User: The target is a DUF5640 domain-containing protein from Sphingobacteriaceae.

Target sequence: MMKNYLQYIVISFFVIVFTSCKNPAEKNKIMGNWRSEDKKTGLKITAKEFTLDEGEDPIAESYFVKGDTIFTSYEGAQPYTKFAVKDLTDKSMTLVYPDSTTVTFVR

Starting minibinder, 65 residues: SLSKERAMMVLNRMVKRLRKKASSMSEEERQQARQEILDFAQEIEREHDLSEEDRQQIRNVVARA

Folding the sequences together gives this model.
């Protein structure tokens, strides 16, 4: 009796933890080669560079991560471009662009 | 028409592209690209109610062109 309730409590905690979308964007989890679901946008994230490929002359930018947000810059110059990361998994993540539009990337 | 935030991303990209390609461009091509950047910056200022911080960011971006 007690074991069954404890098992359900653990599963419920696990589900509740998974619904927390405010996990920090960890650099090693976002690194890799990503493709938007509509296949029109590529995104390559290395240890040092963030490169969006929207079809013309992609520009590699430096970046850092603070909280759930990727801050990008070209040649170290401000202003930074900010992309909020949501719903990060091993296989997908959603970026929120500065204009609040979203793009889901998969790999 | 673009939102203020999207227009700023476009302006910044125009400057990035010019800086990346400038060594392979003629002076005439560079001056034309600079003028296009200035014209777009003026359009942003006409179409949006900008804070002084926004205006300073535009000036900083354009100065790099």
């Amino acid at each position: 009796m007690m074991k069954n309730y404890l098992q359900y409590i653990v599963i419920s905690f696990f589900v509740i933890v998974f619904t927390s979308c405010k996990n920090p964007a960890e650099k090693n989890k976002i690194m890799g080669n990503w493709r938007s679901e509509d296949k029109k946008t590529g995104l390559k994230i290395t240890a040092k560079e963030f490169t969006l490929d929207e079809g013309e002359d992609p520009i590699a930018e430096s970046y850092f991560v603070k909280g759930d947000t990727i801050f990008t810059s070209y040649e170290g110059a401000q202003p930074y471009t900010k992309f909020a990361v949501k719903d990060l998994t091993d296989k997908s993540m959603t970026l929120v662009y500065p204009d609040s539009t979203t793009v889901t990337f998969v790999r | 028409s673009l939102s203020k935030e999207r227009a700023m991303m476009v302006l910044n990209r125009m400057v990035k592209r010019l800086r990346k390609k400038a060594s392979s461009m003629s002076e005439e091509e560079r001056q034309q690209a600079r003028q296009e950047i200035l014209d777009f910056a003026q359009e942003i200022e006409r179409e949006h109610d900008l804070s002084e911080e926004d205006r300073q960011q535009i000036r900083n971006v354009v100065a790099r062109a």

What is the site like?

Expert: The target's loops carry acidic E54, D57, E61, E75 and D99 alongside I59, Y74, P79 and P98, while its strands supply T81, F83 and Y97. The binder faces them with helices 1 and 3. All structures and binding outcomes here are computed predictions, not measurements. Each round mutates the template, meaning the best binder so far, and is compared with it.

User: I can only afford variants that improve predicted binding. Does R6T/K16V qualify? In helix 1, R6 contacts target D99 and T101, while K16 contacts target I59, E61 and Y74.

Expert: It doesn't; predicted binding falls sharply, and no reliable complex emerges. Losing the salt bridges to target D99 and E61 is a likely cause.

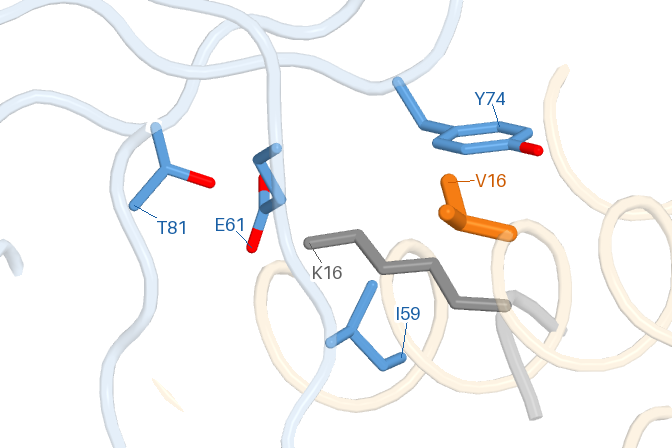
K16V near target I59, E61, Y74 and T81, with the old side chain gray, the new one orange and target residues blue. The close-ups each come from a single predicted structure, whose polar contacts are dashed; the text counts only contacts that most of the models share.

User: Binder M9 rests against target P98, and R17, further along helix 1, pairs with target D57. Does M9W/R17D attach better?

Expert: No, it is predicted to attach less well, with its placement uncertain. Aspartate may repel target D57, and tryptophan may be too bulky.

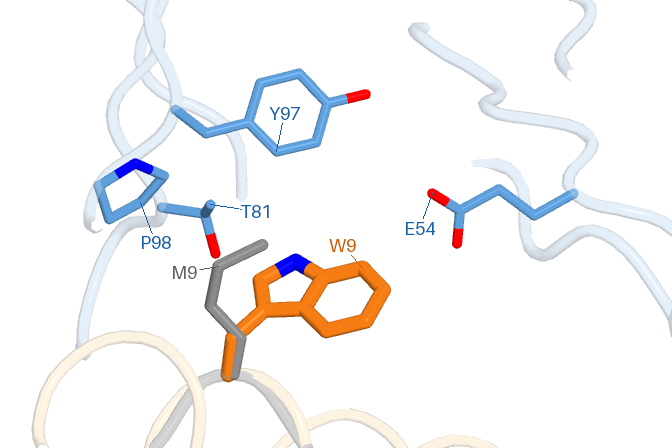
M9W overlaid on the earlier pose, with target E54, T81, Y97 and P98.

User: What happens with R19H/R64I? These arginines, in helices 1 and 3, both form salt bridges with target E75, and R64 also touches target A77.

Expert: Binding probably deteriorates. The new contacts are unclear, but neither mostly neutral histidine nor isoleucine is likely to replace those charge pairs.

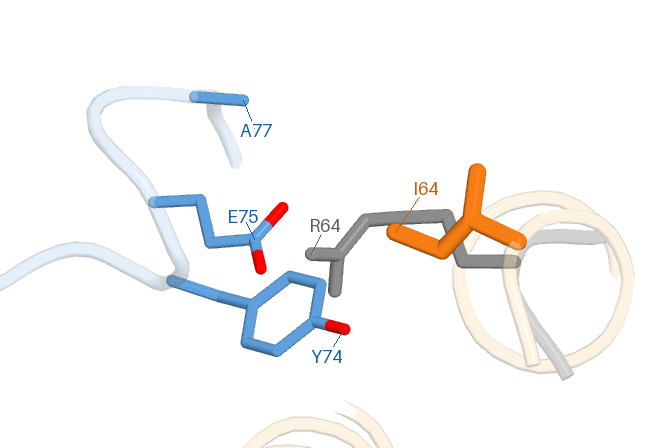
R64I beside target Y74, E75 and A77.

User: Is E5F/E43Q/Q57M worth the expense? Binder E5 in helix 1 touches target P98 and D99, E43 in helix 2 has no steady partner, and Q57 in helix 3 touches target P79.

Expert: It is; predicted binding goes up, and this becomes the template. F5 keeps the old partners and adds target T81, F83 and Y97, while M57 adds target Y74. The binder shifts: its S3 hydrogen-bonds to target D99, and its R6 takes over from R13 in pairing with target E54. An aromatic ring plausibly suits the strand patch better than an acid beside target D99, though no mutation is isolated.

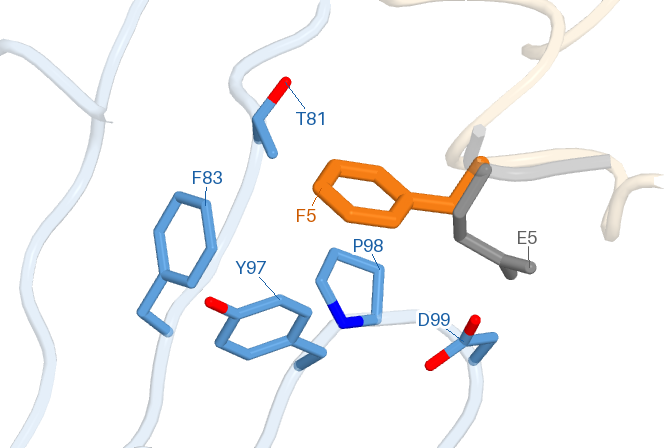
E5F with target T81, F83, Y97, P98 and D99, the old binder overlaid on the new pose.

User: Binder R6 now bridges target E54 and D99 and leans on Y97, while E53 in helix 3 touches target P79. Does R6Y/E53F hold on better?

Expert: No, its predicted hold is far weaker, without a dependable pose. Tyrosine cannot balance two acids, which may explain it, although E53F could contribute.

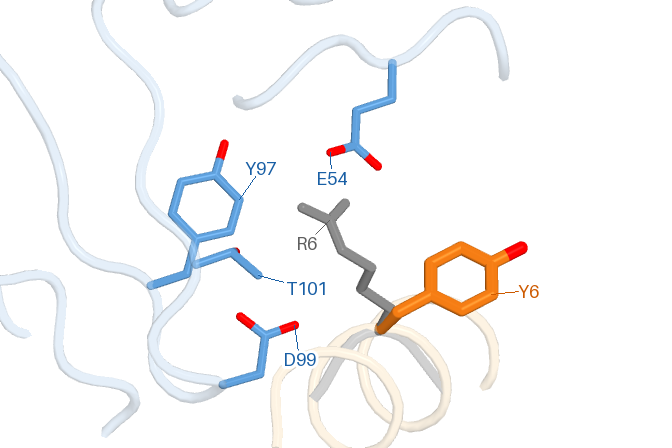
R6Y overlaid on the earlier pose, with target E54, Y97, D99 and T101.

User: How does binding respond to M9L/N12Y? In helix 1, M9 now touches target L52, and N12 hydrogen-bonds to target E61 and touches Y74.

Expert: It probably deteriorates greatly, and the binder's position is unresolved. Branched leucine or the large tyrosine might fit poorly where the helix lies against the target.

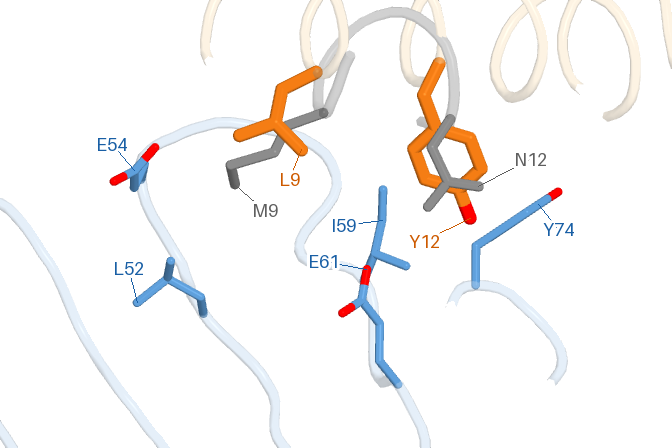
N12Y and M9L among target L52, E54, I59, E61 and Y74.

User: Binder K16 pairs with target E61 and E75, touches I59 and hydrogen-bonds to the A60 backbone. Binder R64 lies against target E75. Does K16N/R64N fit my budget rule?

Expert: It doesn't; computed binding drops steeply, leaving no trustworthy arrangement. Short, neutral asparagines presumably lack the reach and charge for these acidic loops.

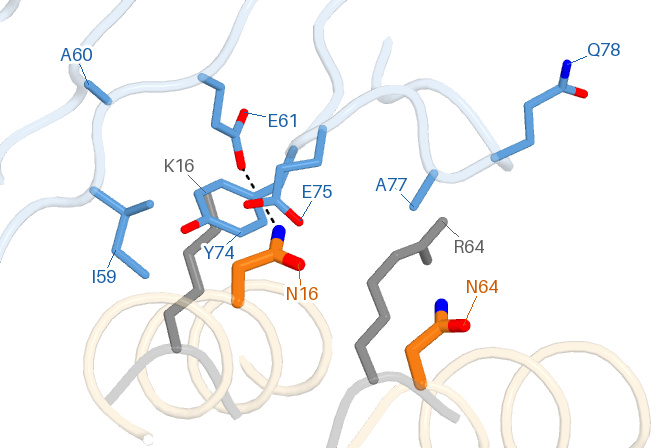
K16N and R64N with target I59, A60, E61, Y74 and E75.

User: Does the binder attach better after F5E/E28A? Its F5 covers target T81, F83, Y97, P98 and D99, while its E28 in helix 2 makes no lasting contact.

Expert: No, it is expected to attach far less well, and cannot be placed reliably. Trading the ring for a charge near target D99 seems the likelier culprit.

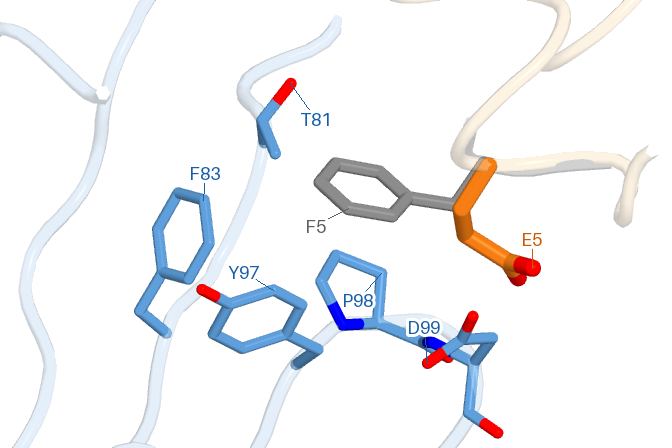
F5E overlaid on the earlier pose, with target T81, F83, Y97, P98 and D99.

User: What does F5V/R17Q do? It replaces that same ring and the arginine paired with target D57.

Expert: Binding probably weakens severely, with no settled pose. Valine is hydrophobic but may be too small to span the patch, and glutamine cannot form the salt bridge.

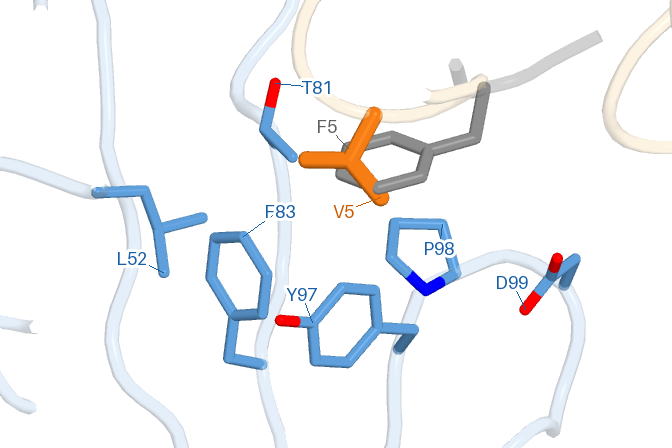
F5V near target L52, T81, F83, Y97 and P98.

User: Would F5L/R19E/E53H earn a place? Binder F5 sits on the target's F83 and Y97 patch, R19 pairs with target E75, and E53 touches target P79.

Expert: It wouldn't; predicted binding plunges, and the geometry is uncertain. Leucine may be a poor substitute for a flat ring, and glutamate could repel target E75.

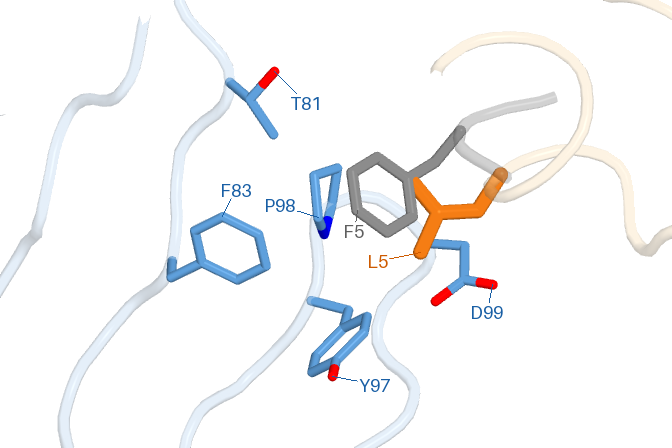
F5L near target T81, F83, Y97, P98 and D99.

User: With binder M9 against target L52 and binder R17 paired with target D57, is attachment better after M9W/R17E?

Expert: No, modelled attachment is much poorer, with no clear docking position. As in round 2, tryptophan arrives together with an acid at 17, so possible crowding and repulsion cannot be separated.

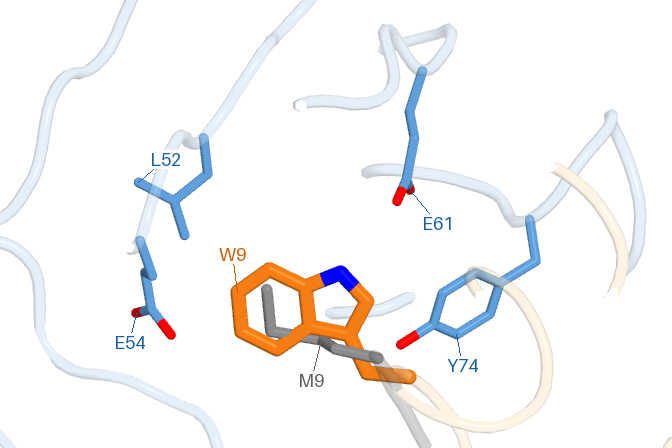
M9W among target L52, E54, E61 and Y74.

User: What happens when F5R/R17K replaces the binder's ring on the strand patch and its arginine at target D57?

Expert: Binding probably suffers heavily, and the contacts are unresolved. Lysine preserves the charge at 17, so I suspect the charged arginine on a largely hydrophobic patch, though lysine's shorter reach could matter.

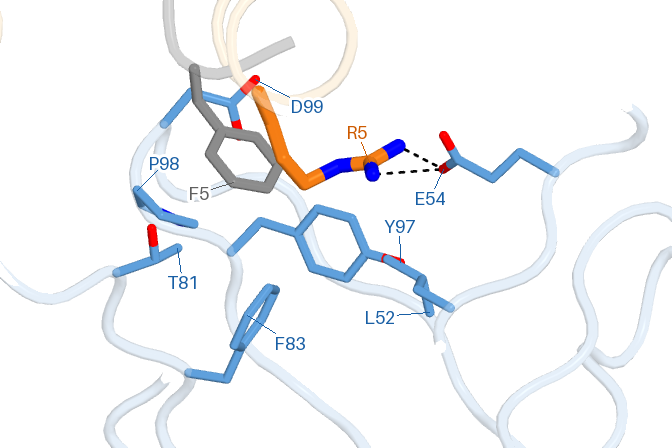
F5R near target E54, T81, F83, Y97 and D99.

User: Does N12M/K16R qualify for my budget? Binder N12 contacts target E61 and Y74, while binder K16 contacts target I59, A60, E61 and E75.

Expert: It qualifies; predicted binding rises greatly, making this the template. M12 nestles against target I59 and Y74. R16 lies along target D57 and I59 and hydrogen-bonds to the P58 backbone. Binder K20 gains a salt bridge to target D57, and binder R64 reaches target Y74. Together, the nonpolar packing and the grip on this loop apparently outweigh the lysine's lost salt bridges.

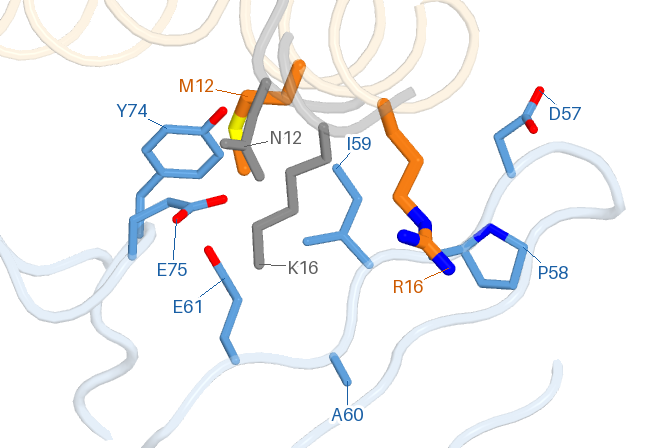
K16R and N12M with target D57, P58, I59, E61 and Y74.

User: Neither M8 nor K21 in helix 1 contacts the target steadily. Does M8Y/K21N attach better?

Expert: Yes, it is predicted to attach better and becomes the template. Y8 only grazes target Y74 and T81, and N21 has no steady partner. Binder N60 picks up target A77, while binder M57 leaves target Y74. These small changes don't clearly explain the gain.

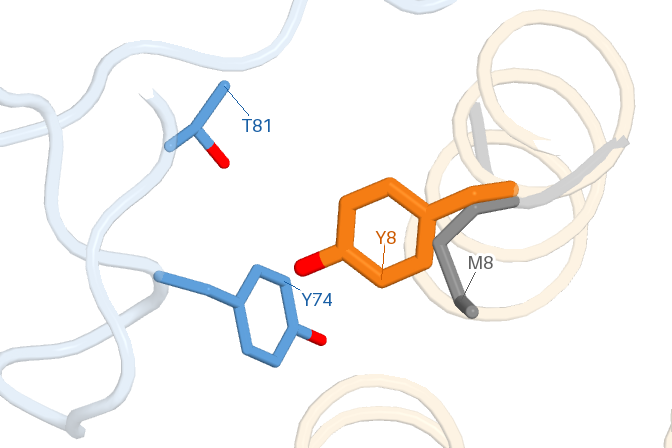
M8Y beside target Y74 and T81.

User: What comes of S3D/K20R? Binder S3, in the opening loop, hydrogen-bonds to target D99, and binder K20 pairs with target D57.

Expert: Binding probably declines sharply, with no convincing complex. Aspartate may repel target D99, although the bulkier arginine could share the blame.

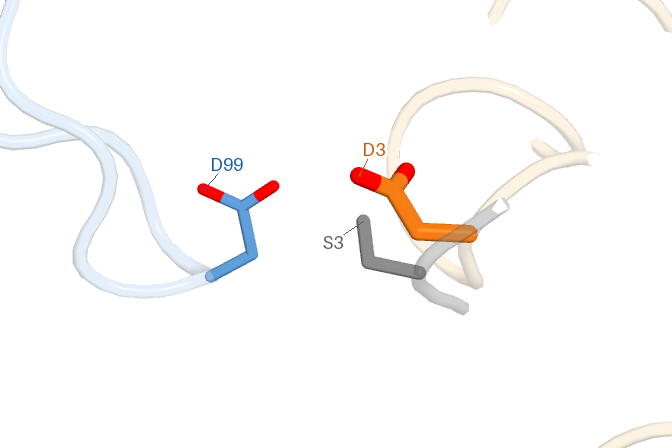
S3D beside target D99.

User: Should I spend on F5E/M12Q/R16K? Binder F5 covers the strand patch, M12 touches target I59 and Y74, and R16 follows target D57, P58 and I59.

Expert: No; predicted binding goes down. In a shifted pose, E5 touches target P98 and D99, Q12 hydrogen-bonds to the target's P79 backbone, and K16 pairs with target E61. Binder S3 loses target D99, and binder R6 loses target E54. The new polar contacts seemingly cannot repay the lost hydrophobic packing.

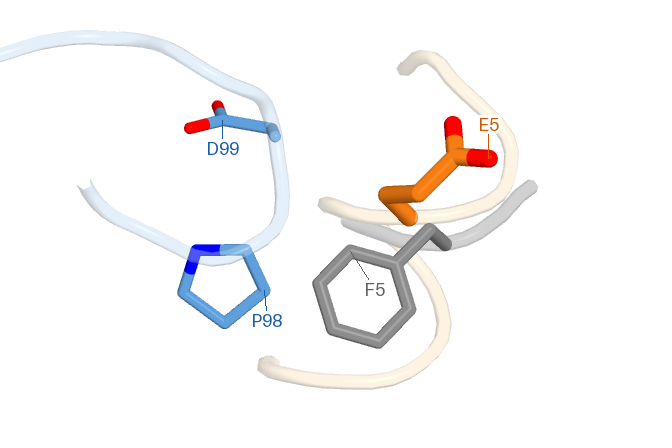
F5E with target P98 and D99, the old binder overlaid on the new pose.

User: Binder R17 pairs with target D57, loop residue S23 has no steady partner, and M57 touches target P79. Does R17N/S23A/M57R attach more firmly?

Expert: No, far less firmly, by prediction. N17 hydrogen-bonds to target D57, and R57 keeps target P79 while bonding to the Y80 backbone. However, binder M12, R13 and R16 lose target I59, E54 and D57, respectively, suggesting that helix 1 loosens.

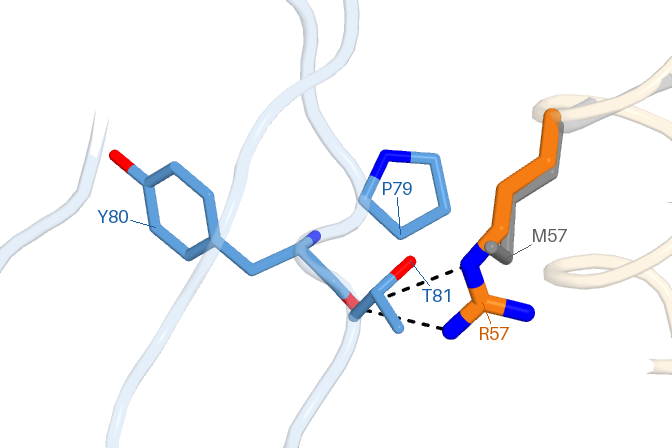
M57R beside target P79, Y80 and T81.

User: How does Y8L/R13F affect binding? In the template, Y8 brushes target Y74 and T81, while R13 in helix 1 pairs with target E54 and touches D57.

Expert: It probably deteriorates badly, with no reliable placement. Phenylalanine between two acids is a plausible mismatch, though losing the tyrosine may also count.

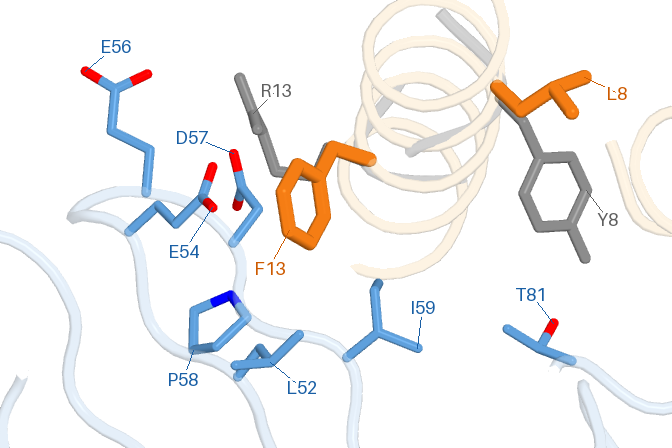
R13F and Y8L overlaid on the earlier pose, with target E54, D57, I59 and T81.

User: Does F5V/R6E/R64V make the cut? Binder F5 covers the strand patch, R6 bridges target E54 and D99, and R64 contacts target Y74 and E75.

Expert: It doesn't; expected binding is far lower, and the pose is undetermined. The smaller side chain at 5, likely repulsion at 6 and the missing salt bridge at 64 could all contribute.

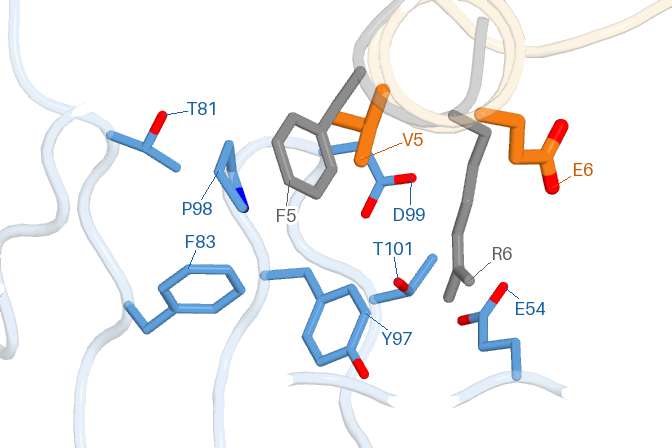
F5V and R6E overlaid on the earlier pose, with target E54, F83, Y97 and D99.

User: Which design is best overall?

Expert: The round 14 template, carrying E5F/M8Y/N12M/K16R/K21N/E43Q/Q57M, which is predicted to bind far better than the start.

Final sequence: SLSKFRAYMVLMRMVRRLRKNASSMSEEERQQARQEILDFAQQIEREHDLSEEDRQMIRNVVARA

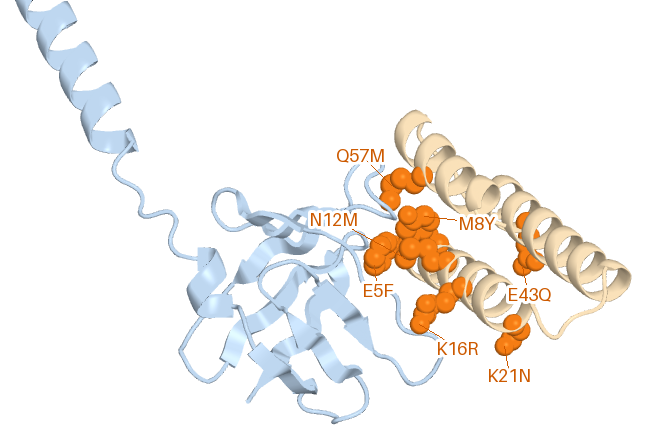
The final complex, with the target pale blue, the binder pale orange and side chains that differ from the start as orange spheres.

User: What does this target want from a binder?

Expert: The predictions favor hydrophobic contacts flanked by positive charges, though mutations always come in groups, so individual preferences are inferred. On binder helix 1, that means phenylalanine at 5 for target T81, F83, Y97 and P98, methionine at 12 for target I59 and Y74, and arginine at 16 along target D57 to I59. Binder R6, R13, R17, R19 and K20 meet the target's E54, D57, E75 and D99, while small, neutral S3 hydrogen-bonds to target D99. On helix 3, E53, Q56 and M57 gather around target P79, and N60, V61 and R64 cover the target loop from Y74 to Q78.

The predictions disfavor acids at binder positions 3, 5, 6, 17 and 19, aliphatic or charged replacements for F5, tryptophan at 9, and neutral side chains in place of the arginines that face the target's acids.